Engineer: The target is a heavy-metal-associated domain-containing protein from Alkalihalobacillus, possibly just one domain: MGILIERMCGVEERCEMVEETTIAIKGMTSYQCHSTIRSALLDLAGVFAVEIYLDEEKGVITYDENKVSINELTSLIQRKGYDVE

The starting binder is a nanobody, numbered sequentially along its chain: EVQLVESGGGLVQPGGSLRLSCAASGYIPDHYIMGWYRQAPGKGREFVAAIIGDKLRFYADSVKGRFTISRDNSKNTVYLQMNSLRAEDTAVYYCAAWRVKYRTPDYWGQGTQVTVSS

Predicted structure:
């Protein structure tokens, strides 16, 4: 089921399929980690918003599930040198 | 708790423009939705516009092409630029905030009056 915003776009128009996911990210030891991971994720087509919580070792990502997969999100984080659980 | 404060309402002639602002009292994480609703006399609140991050924008059909939502990340502020205003745009405009996974806004501002009249 899509979110309320999708329905406010009108039923006759294509709306973004906006989903929110939380990914555990290990190895984030500095504010540079925050900037690096956030910027890389936001460069992906289909990623709308990213909040990195260093103290909680997680990232909350808002994305279009039709344009980018969770596997693509986690693979990018891993390529930057961080573990994903 | 986050508090939302709207400003920029007023009296304007048809065809005119106004810019509404919504300032949040604290940090709003990037994944929160910020948006605007409005309520005309004797009617329920209706959706106007929303923004997620600085990339995704939604508009009610009645305002598409005339209103633009934007945000200033450095000042924790969301804007609604209203152009080509019409009498039917007369309403109290409310700023609102919510998470993607919730269906309705959790936080509301106090509202700012917009009156479009000759």
């Amino acid at each position: 089921m899509g979110i309320l915003i999708e329905r406010m776009c009108g039923v006759e128009e294509r709306c973004e399929m906006v989903e929110e996911t939380t990914i555990a990210i290990k190895g984030m030891t500095s504010y540079q980690c925050h900037s690096t991971i956030r910027s890389a994720l936001l460069d992906l087509a289909g990623v709308f918003a990213v909040e990195i919580y260093l103290d909680e070792e997680k990232g909350v990502i808002t994305y279009d599930e039709n344009k980018v997969s969770i596997n693509e999100l986690t693979s990018l984080i891993q390529r930057k040198g961080y573990d994903v659980e | 708790e986050v508090q939302l404060v709207e400003s920029g309402g007023g009296l304007v002639q048809p065809g005119g423009s106004l810019r509404l602002s919504c300032a949040a009292s604290g940090y709003i994480p990037d994944h929160y939705i910020m948006g605007w609703y409005r309520q005309a006399p004797g009617k329920g609140r209706e959706f106007v516009a929303a923004i997620i991050g600085d990339k995704l924008r939604f508009y009610a059909d009645s305002v598409k092409g005339r209103f633009t939502i934007s945000r200033d990340n450095s000042k924790n502020t969301v804007y609604l630029q209203m152009n080509s205003l019409r009498a039917e745009d007369t309403a109290v405009y409310y700023c609102a905030a919510w998470r993607v996974k919730y269906r309705t806004p959790d936080y509301w501002g106090q509202g700012t009056q917009v009156t479009v009249s000759s």

What is the site like?

Analyst: It spans the target's N-terminal stretch and strands mixing hydrophobic residues with glutamates. The binder's CDR1 lies around target Glu51, CDR2 reaches target Phe48, and CDR3 meets target Val18 through Glu20. All structures and outcomes here are computed, not measured.

Engineer: With V100W+R103D, does the binder become less sticky?

Analyst: No, it is predicted to become stickier, and this variant becomes the parent. Binder Val100 touches target Val18 and Glu19, whereas the larger tryptophan spans target Met8, Cys9, Cys15 and Val18. Binder Asp103 replaces a like-charge encounter with target Arg7 with a salt bridge. The pose shifts, and binder Tyr37 gains a hydrogen bond to the target's Glu6 backbone. Burial and charge pairing may both contribute.

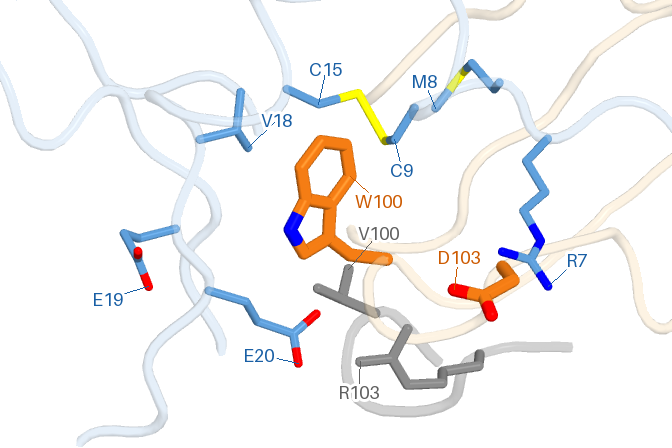
V100W+R103D near target Arg7, Met8 and Val18, with old side chains gray, new ones orange and target residues blue. Only one of the repeated predictions is pictured each time, with dashes for its possible hydrogen bonds; the description keeps to bonds found in a majority of the models.

Engineer: Is D30S+D103R+T104S a gain in affinity?

Analyst: No, predicted affinity falls, so the parent stays. Binder Ser30 loses the salt bridge to target Arg38, Arg103 loses the one to target Arg7, and Ser104 only grazes target Ile5, where threonine packs. Any of these could matter.

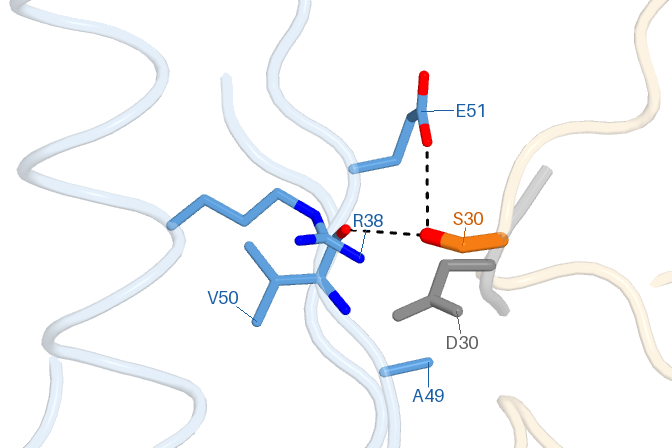
D30S beside target Arg38, Val50 and Glu51.

Engineer: How does Y27F+F58L change binding?

Analyst: It sharply erodes predicted binding, leaving no reliable pose. In the parent, Tyr27 hydrogen-bonds to target Glu51 and Phe58 rests against target Met8, Glu12 and Arg14. Removing the hydroxyl, shrinking the packing surface, or both may be responsible.

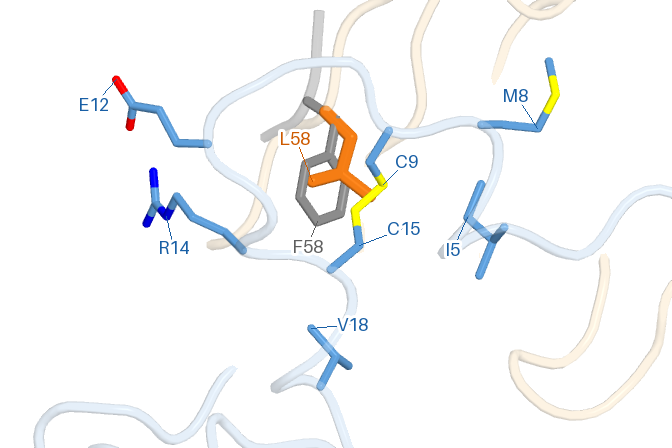
F58L near target Met8, Glu12 and Arg14.

Engineer: Does I33V+K55R+W100V bind more strongly than the parent?

Analyst: No, modelled binding weakens. Binder Arg55 keeps lysine's hydrogen bonds to the target's Leu42 and Val47 backbone, and Val33 reaches target Ile5. But Val100 gives up target Met8, Cys9 and Cys15 as the pose shifts, making lost bulk a plausible cause.

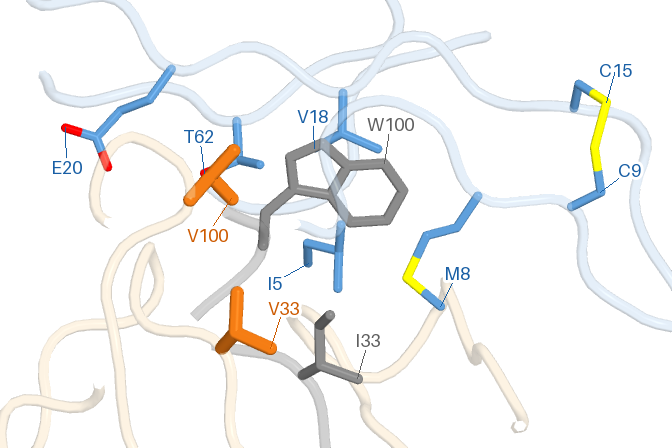
W100V and I33V near target Ile5, Met8 and Val18.

Engineer: Is D30S+I33V+Y59H predicted to bind more strongly?

Analyst: No, it appears comparable, and the parent is retained. Binder Ser30 loses the bridge to target Arg38 but still hydrogen-bonds to the target's Val50 backbone and adds a bond to target Glu51. Binder positions 33 and 59 lose only marginal contacts. The bridge therefore seems dispensable here.

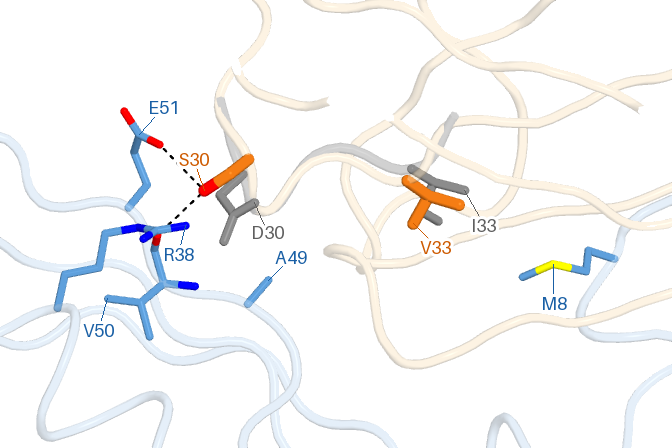
D30S and I33V with target Met8, Arg38 and Glu51.

Engineer: Is Y59R+D103N a help, a hindrance, or neither?

Analyst: A predicted hindrance. Neutral binder Asn103 cannot form the salt bridge with target Arg7 and lies against target Leu4 in a shifted pose. Binder position 59 is peripheral with either residue, so the lost negative charge is the likelier cause.

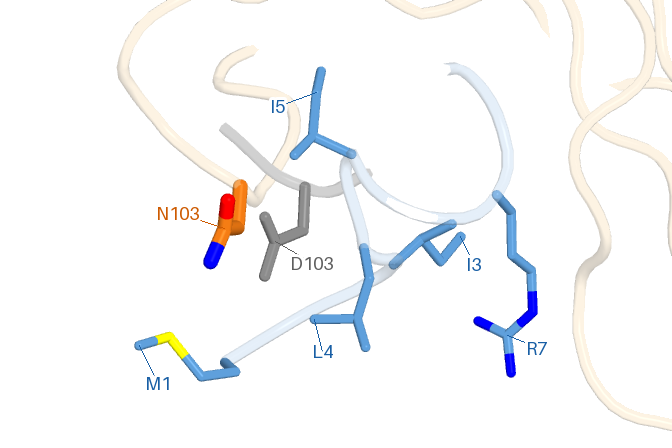
D103N near target Leu4 and Arg7.

Engineer: Does Y32W+D54N+Y59H make the binder less sticky?

Analyst: No, it comes out stickier in the prediction and becomes the new parent. None of the new residues holds a steady target contact, so direct contacts do not explain the gain. Elsewhere, binder Ile33 settles against target Met8 and Leu56 against target Val18, while Trp100 now lies along target Val18, Glu19 and Glu20.

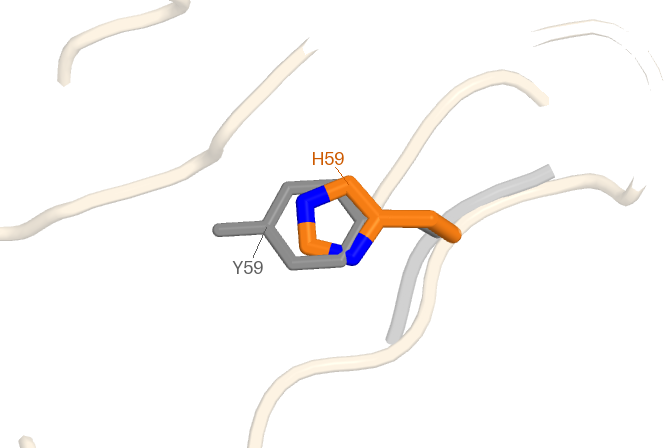
Y59H, with no target residue close enough to draw.

Engineer: Does W32Y+I33V+W100V improve affinity?

Analyst: No, computed affinity drops greatly. Binder Val33 loses target Met8, and Val100 keeps target Val18 but loses both glutamates. Binder position 32 has no steady contact either way. The pose moves and Tyr37 releases target Ile5 and Glu6, suggesting that the smaller side chains support the interface poorly.

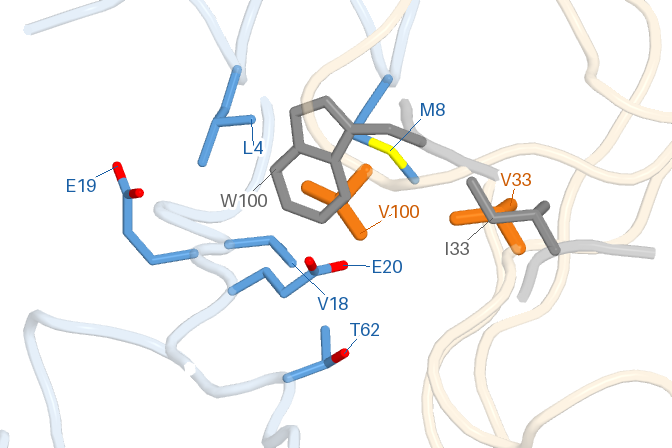
W100V and I33V near target Met8, Val18 and Glu20.

Engineer: What does H31D+Y102H do to binding?

Analyst: It severely erodes predicted binding, with no dependable pose. The parent's His31 hydrogen-bonds to target Tyr53 and touches target Glu51, which might repel an aspartate. Binder Tyr102 packs against target Cys9, so that substitution may also cost something.

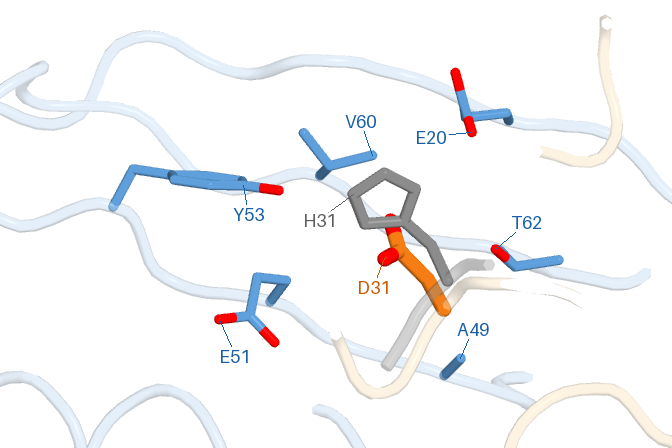
H31D laid onto the parent's pose, near target Glu51, Tyr53 and Val60.

Engineer: Does K55Y+W100K bring stronger binding than the parent's?

Analyst: No, modelled binding is far weaker. Neither new residue keeps a steady contact in the shifted pose. Binder Lys55's hydrogen bonds to target Leu42 and Val47 disappear, along with Trp100's packing. Lysine's amine suits backbone carbonyls, but its slender chain probably cannot replace a broad ring.

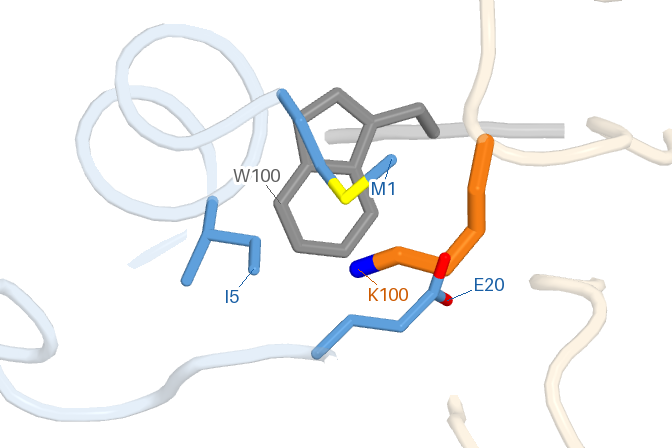
W100K, with the old binder laid onto the new pose, near target Met1, Ile5 and Glu20.

Engineer: Is D30S+P105L predicted to bind more strongly?

Analyst: No, it appears much weaker. Binder Ser30 again loses target Arg38, while Leu105 packs against target Ile5, which proline only brushes. Binder Arg45 loses its backbone pairing with target Leu4 and Glu6. Since D30S is tolerated in an earlier step, losing proline's rigidity is the likelier problem, though it is not isolated.

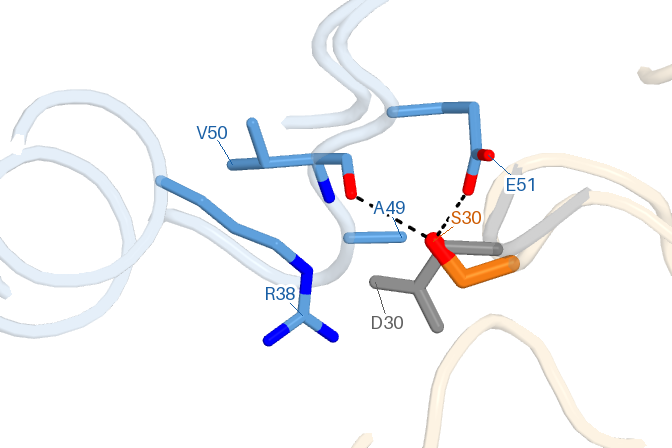
D30S with target Arg38, Ala49, Val50 and Glu51.

Engineer: What is your verdict on P29M+W100K?

Analyst: A major predicted hindrance. It replaces binder Pro29, which rests on target Glu51, and Trp100, which covers target Val18 through Glu20. Both rings become flexible chains, but without a trustworthy pose the cause remains uncertain.

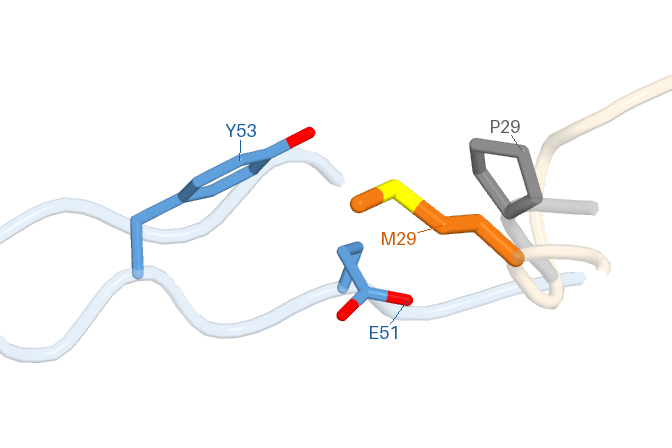
P29M near target Glu51 and Tyr53.

Engineer: With W100L+D103R, is the binder less sticky?

Analyst: Yes, far less, as modelled. Binder Leu100 touches target Ile5 and Val18 but misses the glutamates. Arg103 skims the target's first residues in a shifted pose. This parent's Asp103 only grazes target Arg7, so a broken salt bridge is an unlikely explanation; lost ring area or added positive charge fits better.

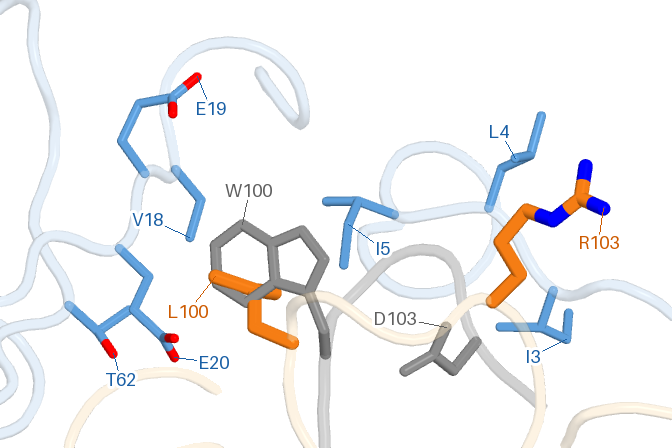
W100L+D103R near target Leu4, Ile5 and Val18.

Engineer: Is D30M+W100K a gain in affinity?

Analyst: No, expected affinity falls steeply. Binder Met30 keeps its backbone bond to target Glu51 but cannot reproduce aspartate's polar contacts with target Arg38 and Val50. Lys100 finds no steady partner despite the target's glutamates, and binder Arg99 loses its salt bridge to target Glu20.

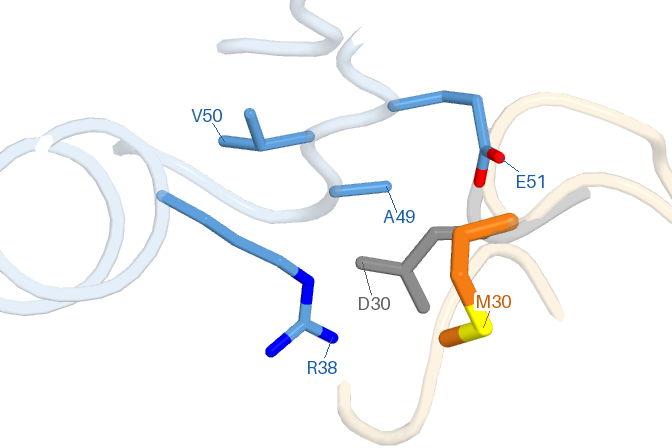
D30M beside target Arg38, Val50 and Glu51.

Engineer: Briefly, how does D30Y+I33T+I52M affect binding?

Analyst: It greatly erodes predicted binding, and no convincing pose emerges. Tyrosine may crowd binder Asp30's polar niche, threonine adds polarity where Ile33 meets target Met8, and methionine reshapes Ile52's surface against target Thr62. Their effects cannot be separated.

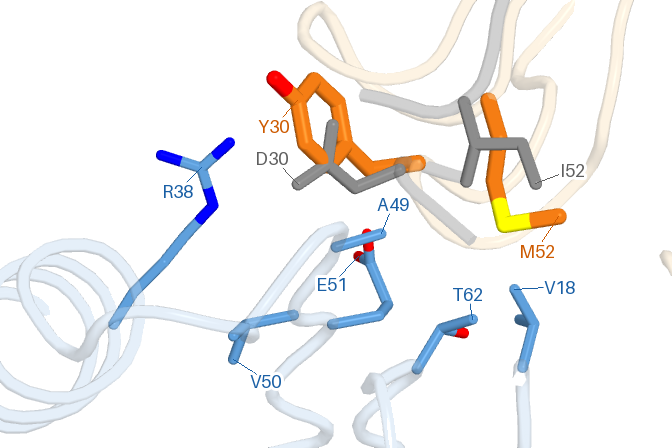
D30Y and I52M near target Arg38, Val50 and Thr62.

Engineer: Does P29K+D30L strengthen binding over the parent?

Analyst: No, computed binding weakens greatly, with the pose unresolved. Leucine lacks the side-chain oxygens through which binder Asp30 engages target Arg38 and Val50. Any attraction between binder Lys29 and target Glu51, proline's packing partner, apparently fails to compensate.

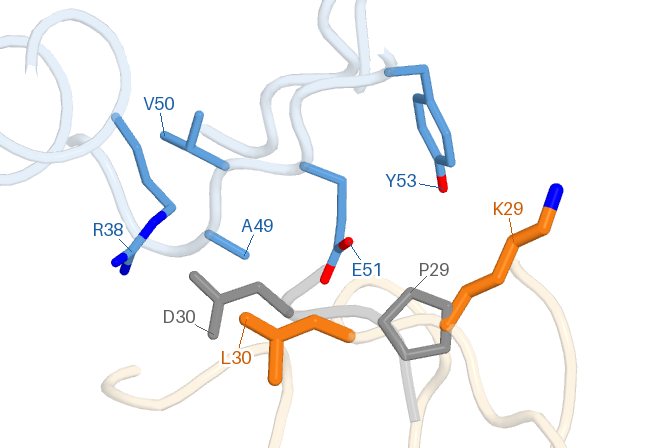
P29K+D30L near target Arg38, Glu51 and Tyr53.

Engineer: Is I33V+W100V predicted to bind more strongly?

Analyst: No, it appears far weaker. Binder Val33 loses target Met8, and Val100 leaves the target's strand for its Ile5 as the pose shifts. I33V also occurs in a neutral step, which points toward W100V, although Ile33 makes firmer contact in this parent.

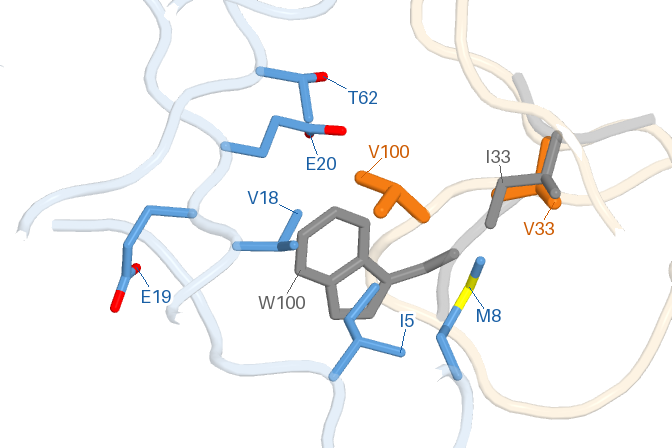
I33V+W100V near target Ile5, Met8 and Val18.

Engineer: Does A50R+L56G+R99F help, hinder, or neither?

Analyst: It is predicted to hinder greatly, giving no credible pose. Arginine may not fit where binder Ala50 meets target Met8. Glycine removes Leu56's side chain from target Val18 and Phe48, and phenylalanine cannot preserve Arg99's salt bridge to target Glu20.

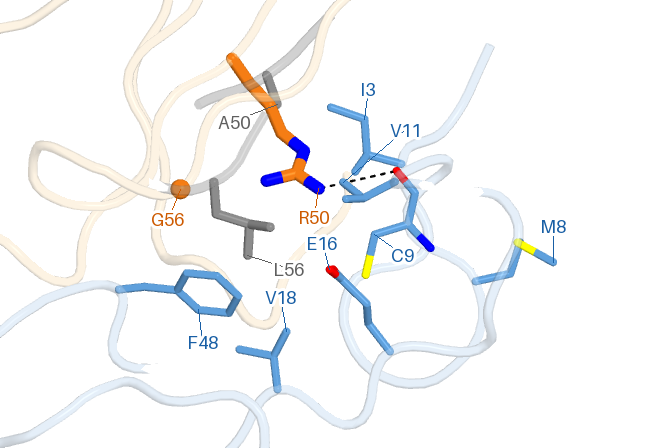
A50R and L56G near target Met8, Val18 and Phe48.

Engineer: With N54D+H59Y+W100V, does the binder become less sticky?

Analyst: Yes, much less in the prediction. Binder positions 54 and 59 lack steady contacts before and after, while Val100 retains only target Val18. As in every W100V step, the pose shifts and binder Tyr37 loses its bond to target Glu6. That recurrence implicates the tryptophan without isolating it.

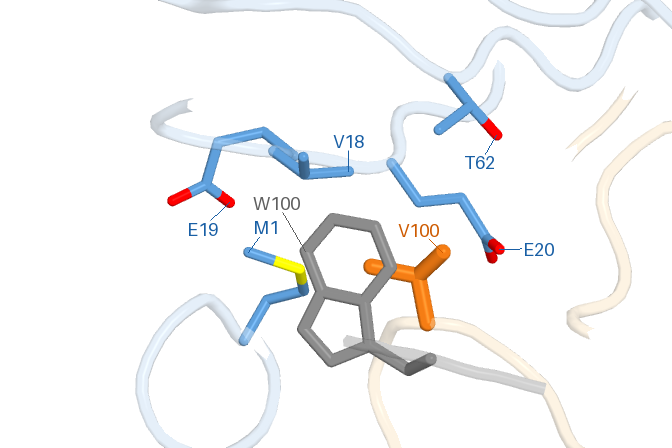
W100V beside target Val18, Glu19 and Glu20.

Engineer: Which design is best overall?

Analyst: The one carrying Y32W+D54N+Y59H+V100W+R103D. It is predicted to bind far better than the start, with moderate confidence in its interface: EVQLVESGGGLVQPGGSLRLSCAASGYIPDHWIMGWYRQAPGKGREFVAAIIGNKLRFHADSVKGRFTISRDNSKNTVYLQMNSLRAEDTAVYYCAAWRWKYDTPDYWGQGTQVTVSS

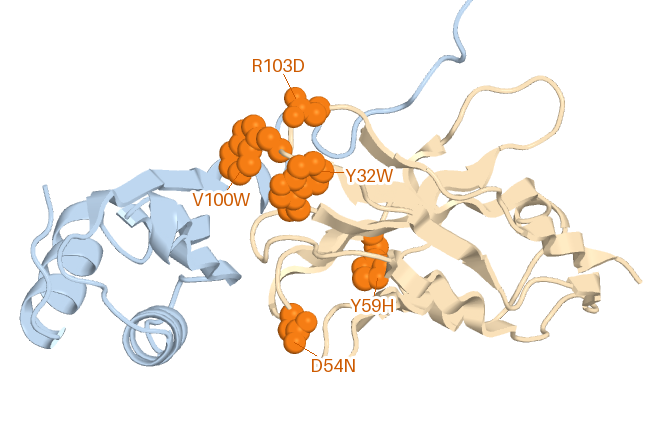
The final complex, with the target pale blue, the binder pale orange and substituted side chains as orange spheres.

Engineer: What does this target want from a binder?

Analyst: The predictions favor a broad aromatic residue at binder position 100, over target Val18 through Glu20, and aspartate at 103, near target Arg7. Binder position 30 seems to need a small hydrogen-bonding side chain, with His31 beside it engaging target Tyr53.

The favored design also keeps binder Ile33, Ala50 and Phe58 around target Met8, Lys55 and Leu56 at target Phe48, and Arg99 paired with target Glu20. Its framework Tyr37 and Arg45 hold the target's N-terminal backbone. Binder Trp32, Asn54 and His59 are favored as a group, for unclear reasons.

The predictions argue against valine, leucine or lysine at binder position 100, arginine at 103, bulky hydrophobic residues at 30, an acid at 31, and replacing Pro29 or Pro105. Because every step combines substitutions, each single-position preference remains an inference.